Minibinder variants against chicken transthyretin

The binder covered a patch of beta strands and adjoining loops on transthyretin from Gallus gallus. This surface combined nonpolar side chains, exposed loop backbone, serine and threonine hydroxyls, and a few charged residues.

Target sequence: APLVSHGSVDSKCPLMVKVLDAVRGSPAANVAVKVFKKAADGTWQDFATGKTTEFGEIHELTTEEQFVEGVYRVEFDTSSYWKGLGLSPFHEYADVVFTANDSGHRHYTIAALLSPFSYSTTAVVSDPQE

Starting design, a helical minibinder of 82 residues: HHGMTEEERQARVRMLRREARQVLGNMIEYYRNAGPEHQPHAAEYFNIAAQIYRQRAAALGSRRFLRLVERKAREFRRVMAQ

The two are predicted to dock like this:
């Protein structure tokens, strides 16, 4: 299948991001993303990193085996993105903090819609068995 | 838990509705200019943005805002059908 098989479901991709540029109405390419997992001592531990493609996506941030129950923080380096386009952003970063619930394995897509002075996020949670 | 005043709510609705019109319009234009290999991704991006604005309209209780989002969604469907 073509590489576009990274659509809504990938059996080996439990955590995906999609980043959109509200100014241009396009994917936001080359946005650096860091993922942290909360440790037992309450600190954030490095978990995964990546950069968005020309389609504004990151696939293969983690695996089903690695992505166990826990509290995760997904951090988008939005200021570097806007500065690279010659714009002055308000936020240093955008992040999303959530609990992954292991009541059956699920796929999470974290979407971020970016503007220089505002951002919005939404989550899509799916059961990969359907 | 302090709720938003009606004046604040209406100001927020006006601002976000204007933003939604511009953002969704920009995404329709991106779709029109995208090659066939990119158009499915562009359509997905529109649907994500539209969902975000539907959620905002619902949170603000604004029928007028929701109608704008749905009008843009209908416009996009017509564009995709071309």
């Amino acid at each position: 299948a073509p590489l576009v098989s990274h659509g809504s479901v990938d059996s080996k991709c439990p955590l995906m991001v999609k980043v959109l540029d509200a100014v241009r109405g396009s994917p936001a390419a080359n946005v650096a993303v860091k993922v942290f997992k909360k440790a037992a001592d309450g600190t954030w531990q490095d978990f995964a990193t990546g950069k968005t493609t020309e389609f504004g996506e990151i696939h293969e941030l983690t695996t089903e085996e690695q992505f166990v129950e826990g509290v995760y923080r997904v951090e988008f380096d939005t200021s570097s993105y806007w500065k690279g386009l010659g714009l002055s952003p308000f936020h240093e970063y955008a992040d999303v903090v959530f609990t992954a619930n292991d009541s059956g394995h699920r796929h999470y897509t974290i979407a971020a819609l970016l503007s220089p002075f505002s951002y919005s996020t939404t989550a899509v949670v799916s059961d990969p068995q359907e | 838990h302090h709720g938003m005043t009606e004046e604040e709510r209406q100001a927020r609705v006006r601002m976000l509705r204007r933003e939604a019109r511009q953002v969704l319009g920009n995404m329709i234009e991106y779709y029109r200019n995208a090659g066939p290999e990119h158009q499915p991704h562009a359509a997905e991006y529109f649907n994500i943005a539209a969902q975000i604005y539907r959620q905002r309209a619902a949170a603000l209780g604004s029928r007028r805002f929701l109608r704008l989002v749905e009008r843009k969604a209908r416009e996009f469907r017509r564009v995709m059908a071309q």

All structures and binding outcomes were predicted by a computer model of the interface, and none was measured. At the start, binder helix 1 lay along target L20 to P27, while helix 2 ran from target F55 past K18 to L113, S120 and T122. Each round applied mutations to the best binder so far, called the template.

In round 1, V23E/Y30I/I48M greatly reduced predicted binding. In the template, binder V23 rested on target A22, binder Y30 covered target G25, S26 and P27, and binder I48 grazed target K18 and A111. The variant could not be placed reliably. A charge in place of nonpolar valine may have been costly, but no mutation was tested alone.

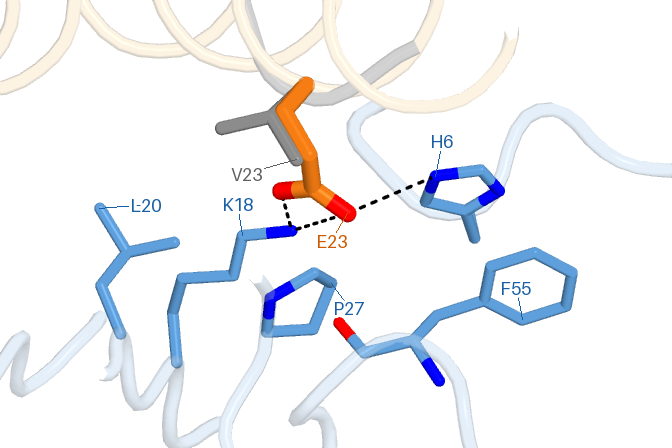
V23E with target H6, K18, L20, P27 and F55 in blue, the old binder laid onto the new pose, the old side chain gray and the new one orange. These views use one predicted model apiece and draw its polar contacts as dashes; the text follows the consensus of the predictions, so the two can differ.

Round 2 tried Y30S/E44W/Y45R, which came out far behind in the prediction. Binder S30 lost the tyrosine's contacts. Binder W44 spread over target M16, K18, E57 and T109 but gave up the salt bridge to K18. Binder R45 still lay against target L20 and P27, with its positive charge near target K18, and the binder shifted. Removing an acid and adding a base beside that lysine was plausibly unfavorable.

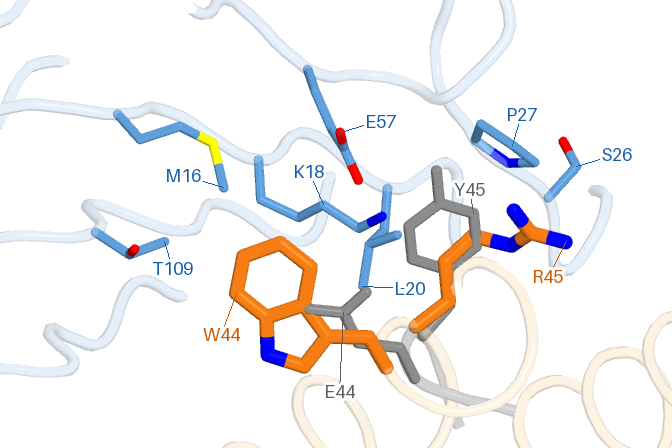
Y45R and E44W with target M16, K18, L20, S26, P27, E57 and T109.

With M27L in round 3, predicted binding was essentially unchanged. The methionine had touched target L20 and G25, whereas the shorter leucine reached only G25. Gains elsewhere, including a hydrogen bond from binder H41 to the backbone of target F55, may have offset the losses. The mutation was not kept.

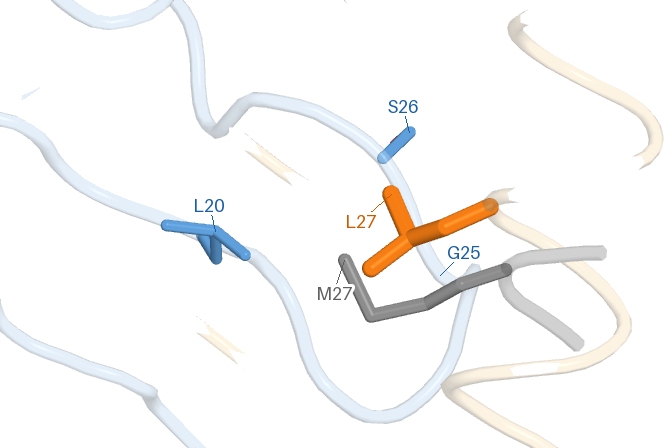
M27L with target L20, G25 and S26.

N26T, in round 4, came out about level in the prediction. The asparagine's hydrogen bond to the backbone of target V23 gave way to threonine packing against target R24 and G25, apparently an even trade. The starting design remained the template.

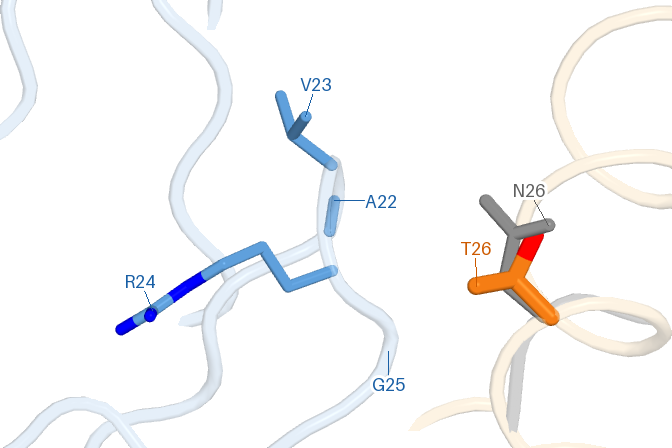
N26T with target A22, V23, R24 and G25.

In round 5, V23F/H41Y made the design far less likely to bind, by the model. Binder V23 had met target A22, and binder H41 had leaned on target F55. The larger side chains may have crowded these sites, but the variant's position was too uncertain to tell, and it was dropped.

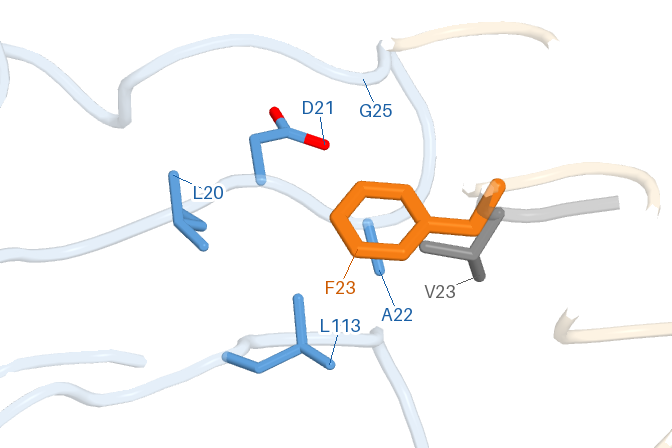
V23F with target L20, D21, A22, G25 and L113.

Round 6 tested Y45S, which greatly improved predicted binding and gave the new template. The tyrosine had sat on target L20 and P27 and hydrogen bonded to the backbone of target F55. Serine bonded to target K18 instead, and the binder moved: its E19 reached target A22, its V23 reached target G25, and its N26 switched its hydrogen bond from the backbone of target V23 to that of R24. Despite its own contacts, the bulky ring had probably kept the helices from a better fit.

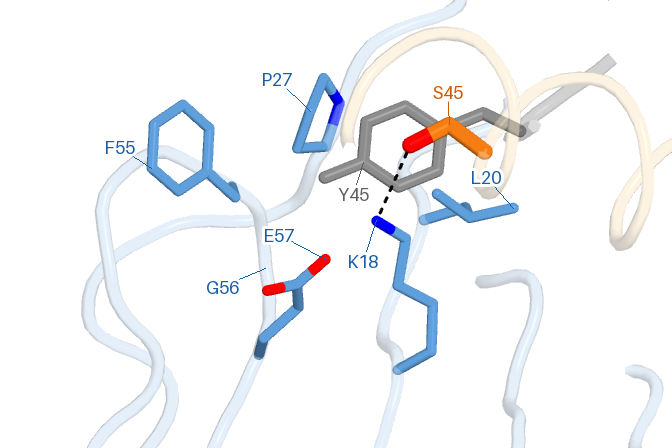
Y45S with target K18, L20, P27, F55, G56 and E57.

In round 7, E19L/S45M fell far behind in the prediction and was discarded. Binder L19 lost touch with target A22, while binder M45 exchanged the hydrogen bond to target K18 for packing on L20, G25, S26 and P27. The binder moved again, and its N26 returned to the backbone of target V23. This partial reversal suggested that bulk at position 45 opposed the preferred fit, although E19L may have contributed.

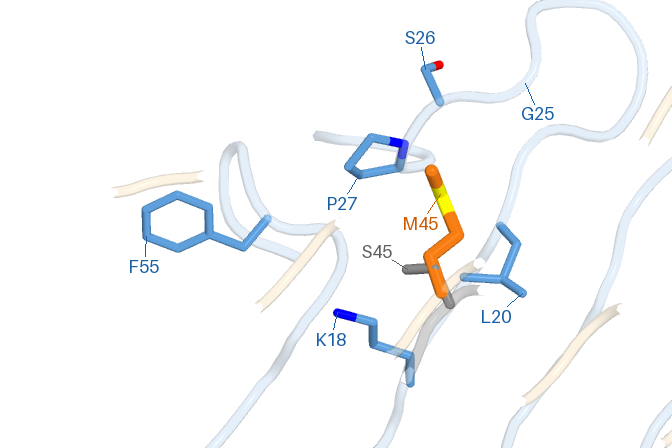
S45M with target K18, L20, G25, S26, P27 and F55.

Q22Y/H38I reduced predicted binding in round 8, so the template stood. Binder Y22 kept the glutamine's hydrogen bond to the backbone of target V23 and added packing there, and binder I38 met target F55 as the histidine had. These local contacts did not explain the decline. Losses elsewhere, including binder E19 and V23 parting from target A22 and G25 respectively, may have mattered more.

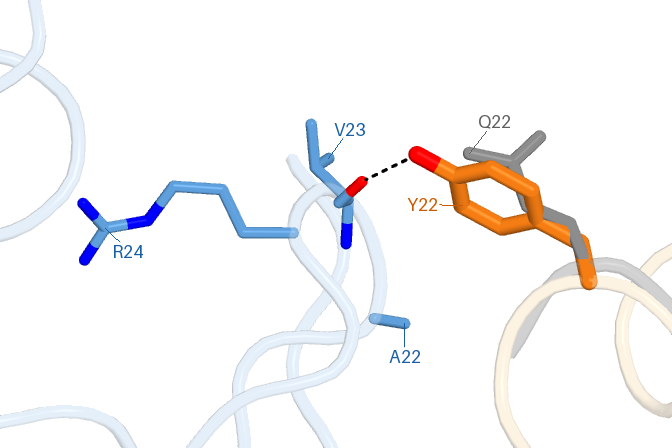
Q22Y with target A22, V23 and R24.

Round 9 combined Q22R/Q51L/R56H, which came out ahead in the prediction and was carried forward. Binder R22 hydrogen bonded to the backbone of target A22 as well as V23. Binder L51 gave up the glutamine's bond to target T122 and only brushed the surface. Binder H56 bonded to target S120, which the arginine had scarcely reached in the template. The added hydrogen bonds may have outweighed the loss, but the contributions were not separated.

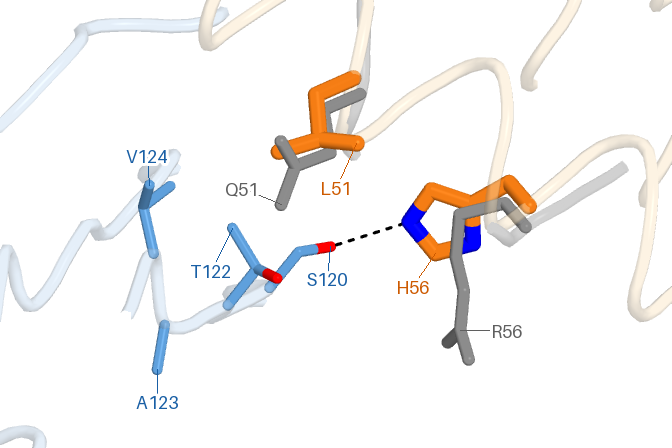
Q51L and R56H with target S120, T122, A123 and V124.

In round 10, Y30F/A42Y made the design slightly more likely to bind, by the model, and both mutations entered the template. Binder F30 touched target S26 in addition to P27. Binder Y42 reached target P27 and F55, where alanine had made no lasting contact. Aromatic rings pack well against proline and phenylalanine, which could account for the small gain. Binder E44 also formed a salt bridge with target K18, while binder M27 and I48 left target L20.

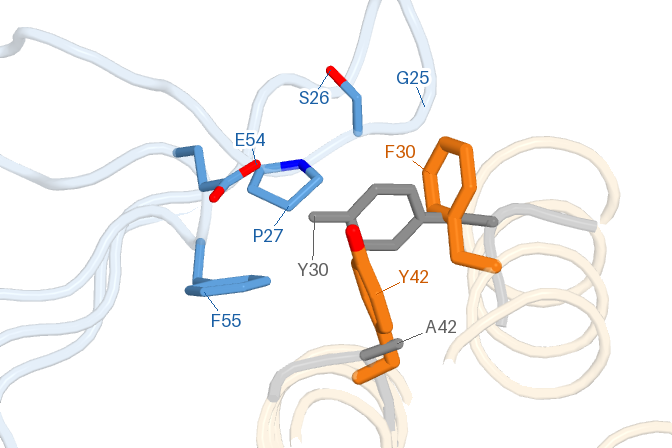
Y30F and A42Y with target G25, S26, P27, E54 and F55.

With P40L/A43Y/I52Q in round 11, predicted binding was reduced, and the variant was set aside. Binder L40 gained contact with target S8, while position 43 stayed off the interface. Binder Q52 hydrogen bonded to target S120 but lost the isoleucine's packing on target L113. A polar amide may have suited that leucine poorly, though binder M27 and Y42 also left target P27 and the salt bridge to target K18 broke.

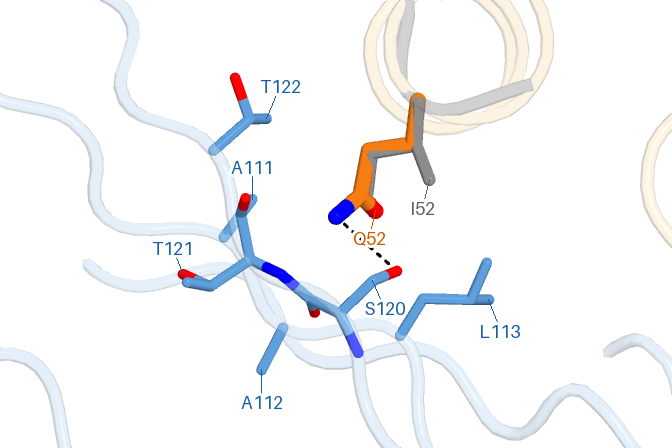
I52Q with target A111, A112, L113, S120, T121 and T122.

E44S/M80L left predicted binding about the same in round 12 and was not adopted. Binder S44 replaced the salt bridge to target K18 with a hydrogen bond and removed a negative charge near target E57, effects that may have cancelled. Binder position 80, in helix 3, had no stable contact before or after.

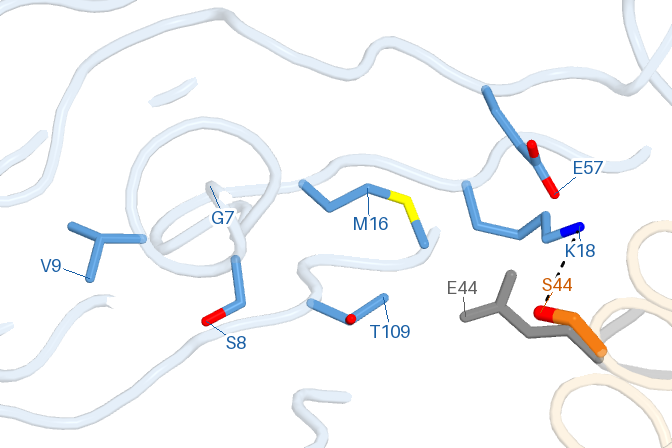
E44S with target G7, S8, V9, M16, K18, E57 and T109.

Round 13 introduced R22F/N47Q/Y53S, which was about as likely to bind as the template, by the model, and did not replace it. Binder F22 traded backbone hydrogen bonds for packing on target R24 and G25. Binder position 47 remained out of contact, and binder S53 lost the tyrosine's hold on target L113. A new hydrogen bond from binder E19 to target S115 may have helped compensate.

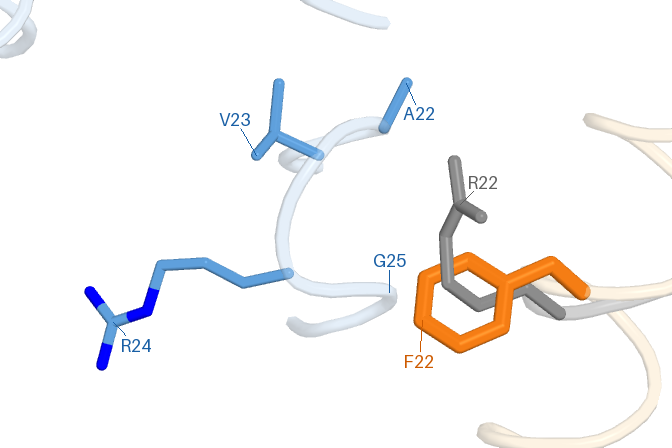
R22F with target A22, V23, R24 and G25.

In round 14, M27F/F30L/P40D made no clear difference to the prediction, and the template was retained. Binder F27 extended the methionine's coverage of target S26 and P27 to L20 and G25, whereas binder L30 only skimmed the stretch that phenylalanine had covered. Binder position 40 stayed off the target. A ring gained at one position may have made up for the ring lost a helical turn away.

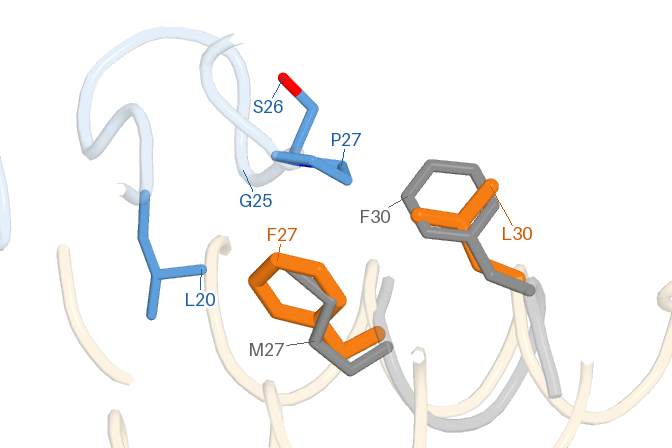
M27F and F30L with target L20, G25, S26 and P27.

R22E/L51N, in round 15, roughly tied with the template in the prediction and was not kept. Binder E22 lost the hydrogen bonds to the backbone of target A22 and V23, and binder N51 lost the leucine's marginal contact with target T122 and V124. Those interactions therefore appeared dispensable in this template.

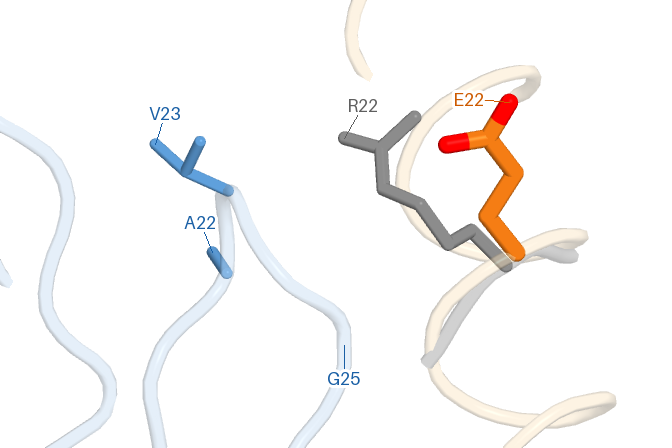
R22E with target A22, V23 and G25.

The best design overall came from round 10. It carried Q22R/Y30F/A42Y/Y45S/Q51L/R56H, had a confidently modelled interface, and was predicted to be far more likely to bind than the start.

Final sequence: HHGMTEEERQARVRMLRREARRVLGNMIEFYRNAGPEHQPHYAESFNIAALIYRQHAAALGSRRFLRLVERKAREFRRVMAQ

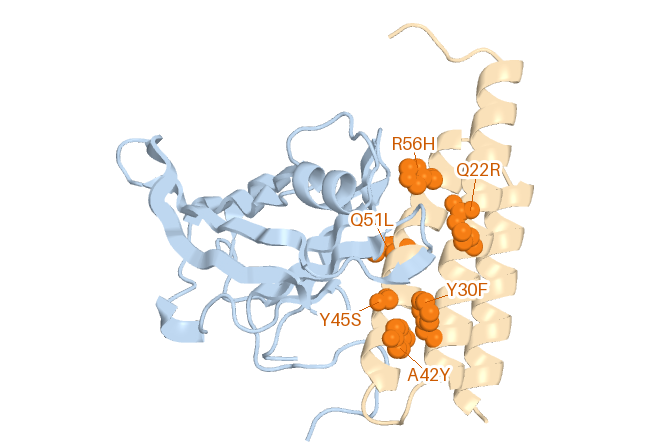
The final complex, with the target pale blue, the binder pale orange and the side chains that differ from the start as orange spheres.

The predictions most clearly favored a small polar side chain at binder position 45, where serine hydrogen bonded to target K18. Tyrosine there fared far worse, as did combinations containing methionine or arginine. On the less direct evidence of combined mutations, they favored aromatic or other nonpolar side chains at binder positions 27, 30 and 42 around target P27, isoleucine at 52 against target L113, and histidine at 56 for a hydrogen bond to target S120. They also favored retaining binder E19 and the compact V23 against target A22, and binder H38 and H41 against target F55.

Binder positions 22, 26, 51 and 53 tolerated some substitution, and position 44 accepted either glutamate or serine as a partner for target K18. The changes to avoid, according to the predictions, were bulk at binder position 45 and, more tentatively, a charged or large residue at 23, a polar one at 52, and positive charge beside target K18.